# Editing an antibody Fv against ribosome-binding factor A

A loop tyrosine stands out in the site studied here, an aromatic ring among the many charged side chains of the neighbouring helices and strands. It belongs to the target, ribosome-binding factor A from the Patescibacteria group. All structures and binding outcomes described here were computed, and none was measured.

Target sequence: MTLRQDKVKENIRNIIAQFLRSESNRLSLITVTRVDVSSDLKKATIFVSVLPESGEESALNFLKRRRKDARDYLRKKLSMRSIPFIDFEIDYGEKNRQRIDELSQES

Starting Fv: VH: QVQLQQPGTELVKPGASVKLSCKASGYIFIYSSMHWVKQRPGQGLEWIGHIYPRTGYTNYNEKFKRMATLTVDKSSSTAYMQLSSLTSEDSAVYYCARLPTGILGSEDYWGQGTSVTVSS VL: EIQMTQTTSSLSASLGDRVTISCRASQDIDGYLNWYQQKPDGTVKLLIYYASSLASGVPSRFSGSGSGTDYSLTISNLEQEDIATYFCQQYDTPPYTFGGGTKLEIK

This is the structural model for those sequences.
């Protein structure tokens, strides 16, 4: 992972988090957890966590319908020669971290 | 190394049911959906459906909805497809597969397929 | 349901030829198209994902192109090992349908 790729990932993560706040699903909390990019920086995957877990499929379907709008938002905010195509996936690793946090808060 | 293990053959009488297994190894089972694909002899591939092992959520091709049921056993990392009310037209090879998702997924893994024969 | 059409069910070509296999979707699939190779022994392998990206370990003589509803797979410098049936599959919207396949034979 190069320093350039790390900076692109962080910029995309922050910008898409802003986009999602304006598009929030009131039945689910959708959080951007990490971003992966291709080596040529032309493609990116935005990983999200969804709470409650029962809302994962609905949230993912919503996000996939908004891929073009999210990319248009990136185009407005990201200063790059080309804007990566994006897609969304569930971050299953983050689900385990969130479950531990929930159990700790219930005490 | 990812492996999807399927039994080689199943012989079934018309009108009966069969439960096909797909045992996964070499990856974290609940992190990927499992797809099922049908291929009759000399014919193309038909997508039957997929299951998300973590939640049990399924999508089916409507053609197969009334006869195919996808389940998982997380403790054994095994996916199952039950086929019910079989006819001779259901004689085929049935594959389980991990297929690429999104726009960065560059890998696929297929089971060897289970040959199901429906005959009286 | 999105229908995937491969109008050519079989074709013959000579070693070293360049062949192009077409696939048409019944609606815009936004580049969410895979190409698979099935060898005569039944083994299936991904060649191309997301319309034009080369899968791991696949020779560079394979390439994919297209957008919207029209996609193609090109095999340059045809080799004996390329005797197979080639399938497209859309993965934009479930059900993730396959095309009918194109059987490639070498003269």
């Amino acid at each position: 992972m190069t320093l350039r790729q790390d900076k692109v990932k962080e910029n995309i993560r922050n910008i898409i988090a802003q986009f999602l706040r304006s598009e929030s699903n009131r039945l689910s909390l959708i959080t951007v957890t990490r971003v992966d990019v291709s080596s040529d920086l032309k493609k990116a995957t935005i990983f999200v966590s969804v709470l409650p877990e029962s809302g994962e499929e609905s949230a993912l379907n919503f996000l996939k319908r908004r891929r073009k709008d999210a990319r248009d938002y990136l185009r407005k905010k990201l200063s790059m020669r080309s804007i990566p195509f994006i897609d969304f996936e569930i971050d299953y690793g983050e689900k385990n971290r969130q479950r531990i946090d929930e159990l700790s808060q219930e005490s | 190394q990812v492996q999807l293990q399927q039994p080689g053959t199943e012989l079934v009488k018309p009108g009966a049911s069969v439960k096909l297994s797909c045992k996964a190894s070499g990856y974290i089972f609940i992190y990927s959906s499992m797809h099922w694909v049908k291929q009759r002899p000399g014919q193309g591939l038909e997508w039957i459906g997929h299951i998300y092992p973590r939640t049990g959520y399924t999508n089916y091709n409507e053609k197969f909805k009334r006869m195919a049921t996808l389940t998982v056993d997380k403790s054994s990392s095994t996916a199952y497809m039950q086929l019910s009310s079989l006819t001779s037209e259901d004689s085929a090879v049935y594959y389980c597969a991990r297929l690429p998702t999104g726009i960065l997924g560059s890998e696929d893994y297929w089971g060897q397929g289970t040959s199901v024969t429906v005959s009286s | 349901e999105i229908q995937m059409t491969q109008t050519t069910s079989s074709l013959s070509a000579s070693l070293g030829d360049r062949v192009t296999i077409s696939c048409r979707a019944s609606q815009d699939i936004d580049g969410y198209l895979n190409w698979y190779q099935q060898k005569p022994d039944g083994t299936v392998k991904l060649l191309i994902y997301y319309a034009s990206s080369l899968a791991s370990g696949v020779p560079s003589r394979f390439s994919g192109s297209g957008s919207g509803t029209d996609y193609s797979l090109t095999i340059s410098n045809l080799e004996q090992e390329d005797i197979a049936t080639y399938f497209c599959q859309q993965y934009d919207t479930p059900p993730y349908t396959f095309g009918g396949g194109t059987k490639l034979e070498i003269k």

Numbering is sequential along each chain. Binder residues are marked VH or VL, and unmarked residues belong to the target.

In the starting model, VH Ile103 and VH Leu104 of CDR-H3 lay across the target's strands. VH Tyr31 and VH Arg54 touched the loop tyrosine, Tyr92, while VL Tyr32 and VL Asp92 engaged helical Arg67. Each round was built on, and compared with, the best design so far, termed the incumbent.

## 1. VH Ile30Ala/Thr101Ser

In silico, the affinity of VH Ile30Ala/Thr101Ser was about level with the incumbent's. In CDR-H1, the isoleucine had only grazed Tyr92, and alanine made no lasting contact. In CDR-H3, serine brushed Glu89 as threonine had. VH Tyr31 gained contact with Lys95, but the trimmed atoms apparently contributed little, and the starting design was retained.

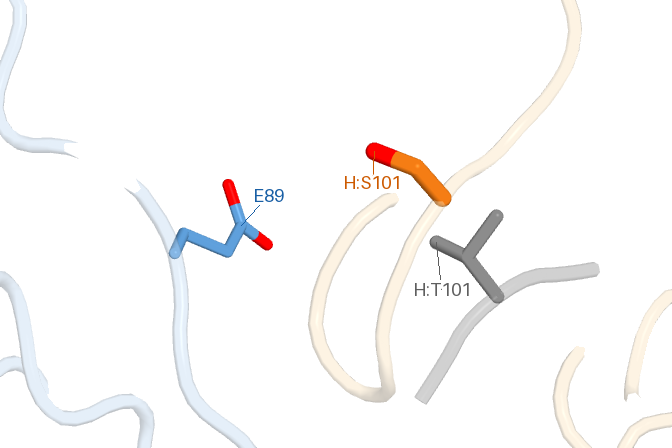
VH Thr101Ser beside Glu89, with the old side chain in gray, the new one in orange and target residues in blue. Here and below, any dashes link polar atoms that lie close in one sampled model; the description keeps to bonds found in a majority of the models.

## 2. VH Tyr31Ile/Tyr52Val

The VH Tyr31Ile/Tyr52Val edits were predicted to be roughly neutral for affinity. Isoleucine preserved the CDR-H1 contact with Tyr92 and also reached Asn96. In CDR-H2, valine kept a marginal contact with Glu57 but not with Tyr92, and VH Thr55 lost its hydrogen bond to Glu57. Neither ring seemed essential, and the incumbent stood.

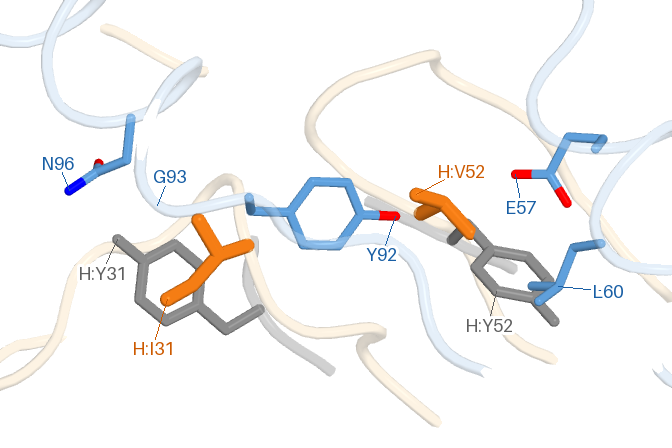
VH Tyr31Ile/Tyr52Val with Glu57, Leu60, Tyr92, Gly93 and Asn96.

## 3. VH Ile103Pro/VL Asp30Leu

With VH Ile103Pro/VL Asp30Leu, modelled binding appeared greatly diminished, and no reliable pose emerged. VH Ile103 had rested against Lys43, Phe85, Ile86 and Asp87, with a backbone hydrogen bond to Lys43. Proline restricts the backbone and lacks an amide hydrogen, so it may have disrupted this fit. The CDR-L1 edit also removed a negative charge near Lys68, and the two effects could not be separated.

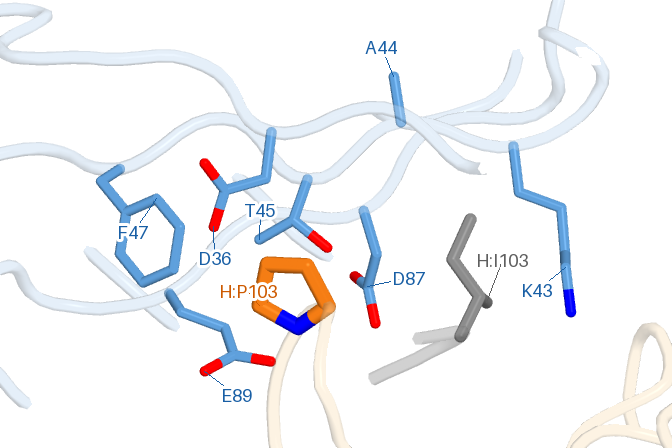
VH Ile103Pro laid onto the earlier design's pose, near Lys43, Ala44, Thr45 and Asp87.

## 4. VH Ile30Leu/VL Ser53Ala

The binder with VH Ile30Leu/VL Ser53Ala was expected to bind far less avidly than the incumbent, and could not be placed with confidence. Alanine removed the CDR-L2 hydroxyl that had hydrogen-bonded to Lys43. Since peripheral VH position 30 had tolerated alanine in round 1, that lost bond was the more plausible cause, although neither edit was tested alone.

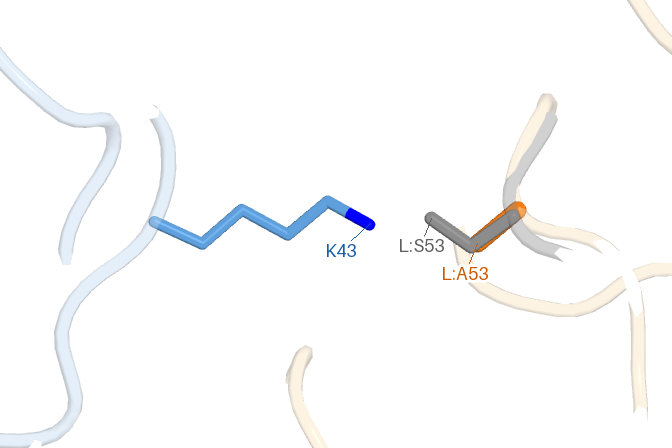
VL Ser53Ala beside Lys43.

## 5. VH Arg54Ile/Leu104Ile

In this binder, VH Arg54Ile/Leu104Ile sharply reduced predicted binding and left the pose uncertain. The CDR-H2 arginine had formed a salt bridge with Glu53, which isoleucine cannot do. The leucine had nestled among Asp36, Ser38, Lys43, Ala44 and Thr45, where a side chain branching closer to the backbone might fit poorly. Either change could have been responsible.

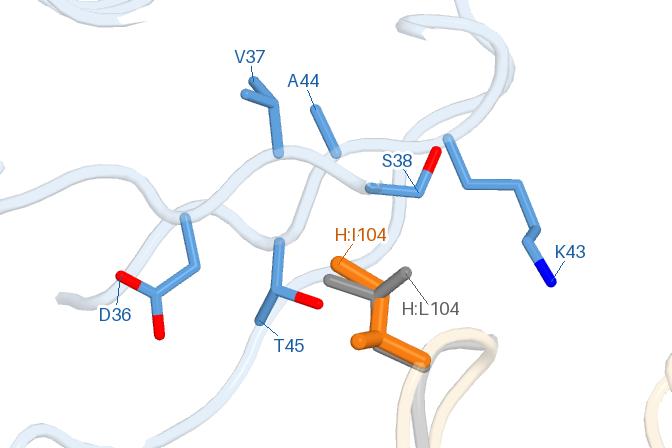
VH Leu104Ile among Asp36, Val37, Ser38, Lys43, Ala44 and Thr45.

## 6. VH Tyr31Val/Ile103Asp

For VH Tyr31Val/Ile103Asp, the computed direction of binding was steeply downward, with no dependable model of the complex. Aspartate put a negative charge where isoleucine had met Phe85 and Asp87, probably exchanging nonpolar contact for repulsion. Valine shortened the side chain facing Tyr92, but the earlier tolerance of isoleucine there made it the lesser suspect.

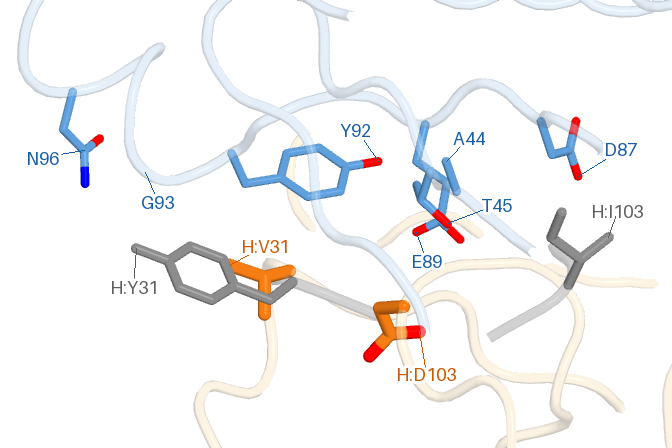
VH Tyr31Val/Ile103Asp laid onto the earlier design's pose, with Thr45, Asp87, Glu89 and Tyr92 among the residues drawn.

## 7. VH Tyr31Ile/Leu104Glu

In silico, the affinity of VH Tyr31Ile/Leu104Glu fell far below the incumbent's, and its position on the target was unresolved. VH Tyr31Ile had been tolerated in round 2, which pointed to the glutamate. A carboxylate in the leucine's place would be costly to strip of water and would lie near Asp36. The starting design remained the incumbent.

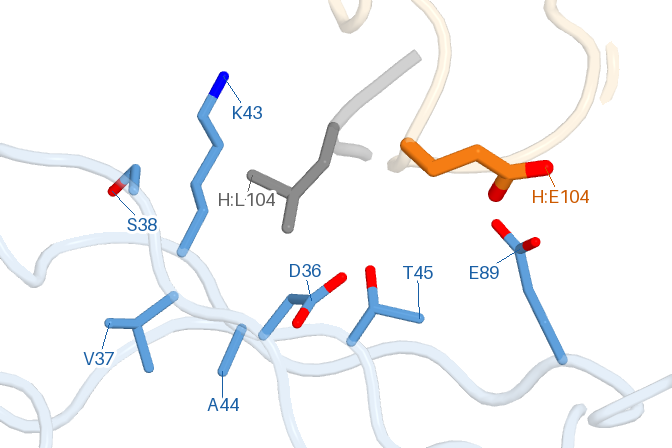
VH Leu104Glu laid onto the earlier design's pose, near Asp36, Ser38, Lys43 and Thr45.

## 8. VH Gly102Asn

The VH Gly102Asn edit was predicted to enhance affinity. This CDR-H3 glycine had only skimmed Asp87 and Glu89, whereas asparagine lay against Asp87 and hydrogen-bonded to Thr45 and the Phe88 backbone. A small polar side chain apparently made use of vacant space above the strands.

Its neighbours adjusted. VH Ile103 moved its backbone hydrogen bond from Lys43 to Asp87 and left Ile86, while VH Leu104 left Ser38. VL Tyr32 gained a hydrogen bond to the Ile86 backbone, and VL Tyr50 reached Phe85. This variant became the incumbent.

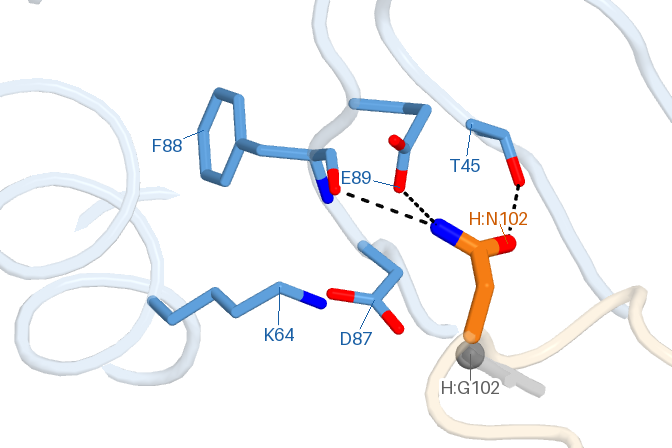
VH Gly102Asn with Thr45, Lys64, Asp87, Phe88 and Glu89.

## 9. VH Ser33Phe/Leu99Phe

With VH Ser33Phe/Leu99Phe, modelled binding appeared diminished. Neither original residue had touched the target consistently. The new CDR-H1 ring reached Tyr92, while the CDR-H3 ring found no partner. The pose shifted, bringing VH Tyr52 against Tyr92 and VH Tyr31 against Lys95, but drawing VH Tyr52 off Glu57 and costing VH Arg54 its packing with Glu53 and Tyr92. The added bulk seemed to displace useful contacts, and both edits were dropped.

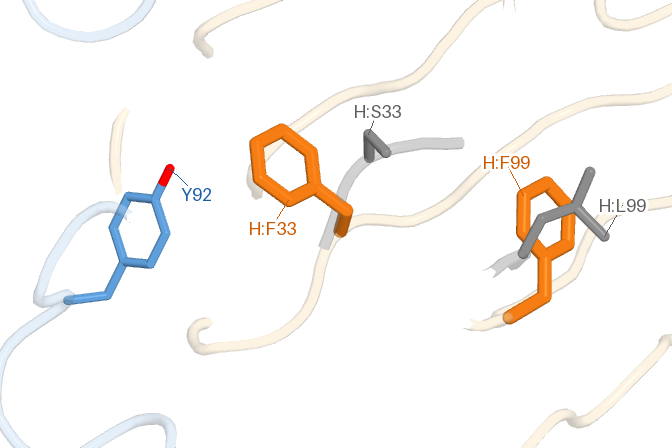
VH Ser33Phe/Leu99Phe with the target's Tyr92.

## 10. VH Tyr31His/VL Tyr32Phe

The binder with VH Tyr31His/VL Tyr32Phe was expected to bind more avidly than the incumbent. The VH tyrosine had by then touched Tyr92, Glu94 and Arg97, of which histidine kept only Tyr92. In CDR-L1, phenylalanine gave up the hydrogen bond to Ile86 but lay against both Arg67 and Asp87, suggesting that the ring mattered more than the hydroxyl.

VH Arg54 gained contact with Lys95 and VL Asp30 with Lys68, while VH Asn102 left Asp87. These exchanges did not clearly explain the gain or assign it to either edit. Both were carried forward.

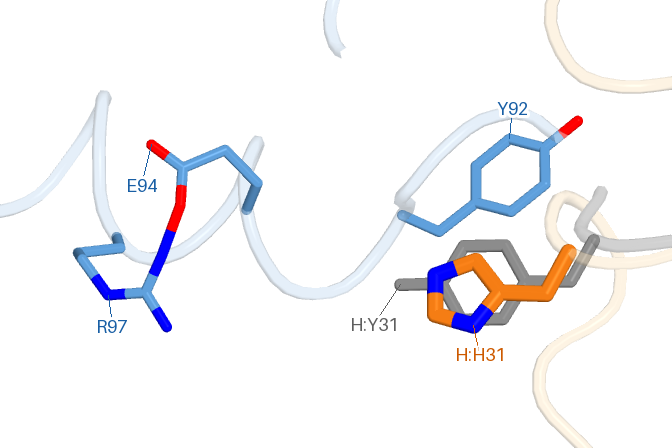
VH Tyr31His with Tyr92, Glu94 and Arg97.

## 11. VH Arg54Trp/Asn102Arg

In this binder, VH Arg54Trp/Asn102Arg greatly reduced predicted binding, and no credible pose was obtained. Tryptophan relieved a like-charge approach to Lys95 but forfeited salt bridges with Glu53 and Glu56. At VH position 102, a long, charged arginine replaced the compact amide bonded to Thr45. Lost charge pairing and crowding were both plausible causes.

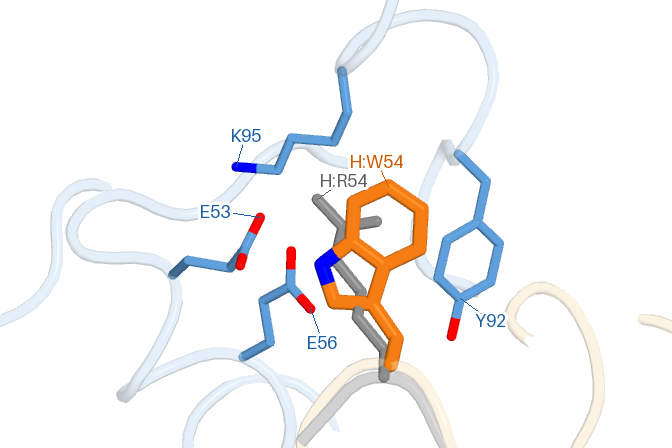
VH Arg54Trp laid onto the earlier design's pose, with Glu53, Glu56, Tyr92 and Lys95.

## 12. VH Asn102Thr

For VH Asn102Thr, computed binding showed no clear movement. Threonine lacked the hydrogen bond to Thr45 and leaned on Glu89 instead. VH Leu104 lost contact with Thr45, and VH Arg54 moved away from Lys95. The advantage over glycine therefore probably came from a compact polar side chain occupying this space, rather than from one particular bond. Asparagine was retained.

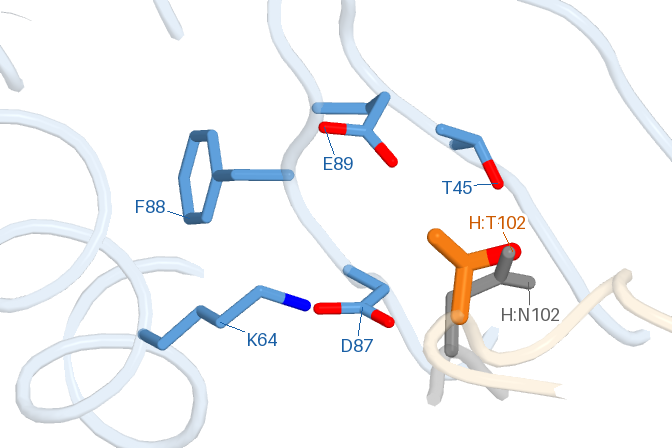
VH Asn102Thr with Thr45, Lys64, Asp87, Phe88 and Glu89.

## 13. VL Phe32Val

In silico, the affinity of VL Phe32Val declined steeply relative to the incumbent. The ring had spanned Arg67 and Asp87, whereas valine scarcely reached Arg67. The pose shifted, and although VH Asn102 settled against Thr45, CDR-H2 lost the contacts of VH Arg54 with Glu56, VH Thr55 with Glu57 and VH Tyr57 with Asn61. An aromatic face, well suited to lying against arginine, apparently helped orient the whole Fv.

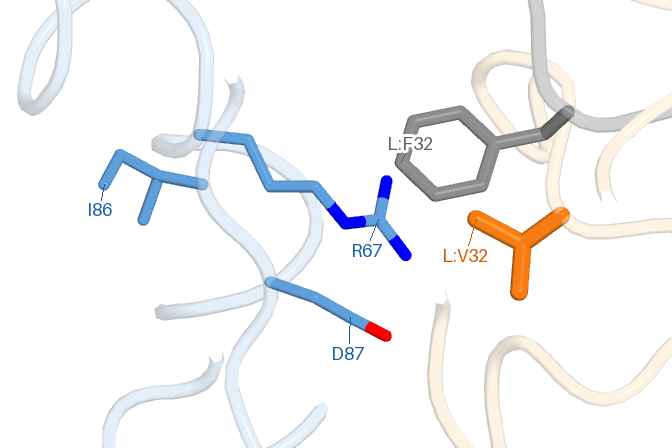
VL Phe32Val with Arg67, Ile86 and Asp87.

## 14. VH Arg54Tyr/Ile103Tyr

The VH Arg54Tyr/Ile103Tyr edits were predicted to reduce affinity severely, and yielded no trustworthy pose. One tyrosine removed the positive charge paired with Glu53 and Glu56. The other may have been too bulky for the isoleucine's place against Lys43, Phe85 and Asp87. Their contributions were inseparable, and the round 10 design stayed in place.

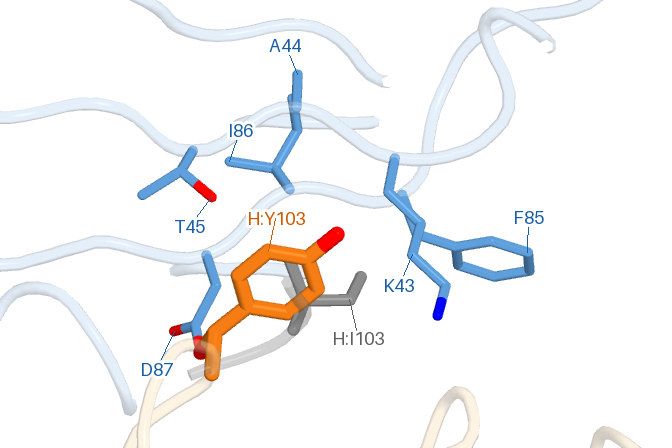
VH Ile103Tyr with Lys43, Ala44, Thr45, Phe85, Ile86 and Asp87.

## 15. VH Tyr57Ala/VL Pro94Leu

With VH Tyr57Ala/VL Pro94Leu, modelled binding appeared enhanced. The CDR-H2 alanine still touched Glu57 but lost the tyrosine's hydrogen bond to Asn61. The CDR-L3 leucine lightly brushed Asn61, where proline had made no stable contact.

VH Asn59 gained a hydrogen bond to Glu57, VH Thr55 moved from Glu57 to Glu53, and VH Asn102 settled against Thr45, while VL Tyr50 left Phe85. Removing the ring may have let CDR-H2 sit better on the helix, although neither edit was isolated. Both were kept.

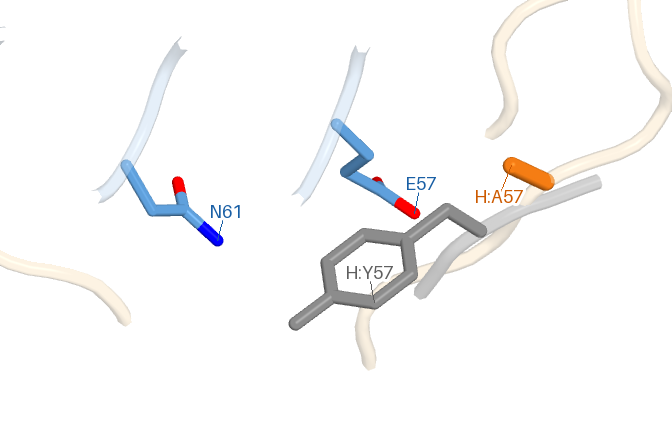
VH Tyr57Ala with Glu57 and Asn61.

## The resulting design

The round 15 variant was the best overall, with a confidently modelled interface and predicted binding far better than at the start. It carried VH Tyr31His/Tyr57Ala/Gly102Asn and VL Tyr32Phe/Pro94Leu.

Final Fv: VH: QVQLQQPGTELVKPGASVKLSCKASGYIFIHSSMHWVKQRPGQGLEWIGHIYPRTGATNYNEKFKRMATLTVDKSSSTAYMQLSSLTSEDSAVYYCARLPTNILGSEDYWGQGTSVTVSS VL: EIQMTQTTSSLSASLGDRVTISCRASQDIDGFLNWYQQKPDGTVKLLIYYASSLASGVPSRFSGSGSGTDYSLTISNLEQEDIATYFCQQYDTLPYTFGGGTKLEIK

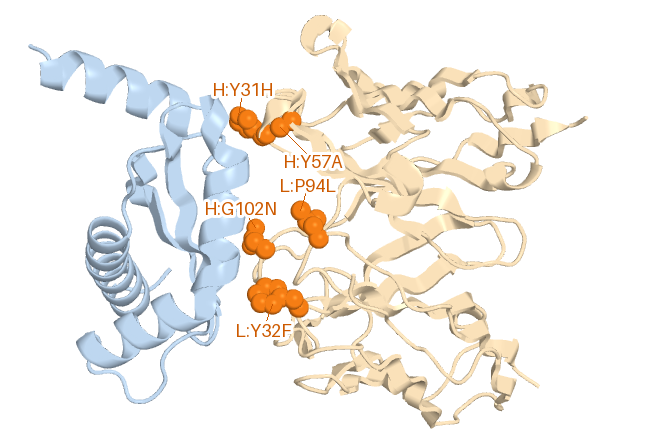
The whole final complex, with the target in pale blue, the binder in pale orange and side chains that differ from the start as orange spheres.

## What the predictions favored

On the target's strands, the predictions favored a compact polar residue, asparagine or threonine, at VH position 102, followed by aliphatic VH Ile103 and VH Leu104. They also favored an aromatic ring at VL position 32 against Arg67 and Asp87, with no need for a hydroxyl.

Around this centre, the preferred design paired VH Arg54 with Glu53 and Glu56, VL Asp92 with Arg67, and VL Asp28 with Lys68. VL Ser53 hydrogen-bonded to Lys43, and VH Asn59 to Glu57. Contact with Tyr92 was less demanding, since tyrosine, isoleucine and histidine all served at VH position 31.

The clearest change to avoid was shrinking the ring at VL position 32 to valine. The predictions also disfavored added bulk at VH positions 33 and 99, and every variant that replaced VH Arg54, VH Ile103, VH Leu104 or VL Ser53. Those edits always came in pairs, so the importance of each residue remained an inference.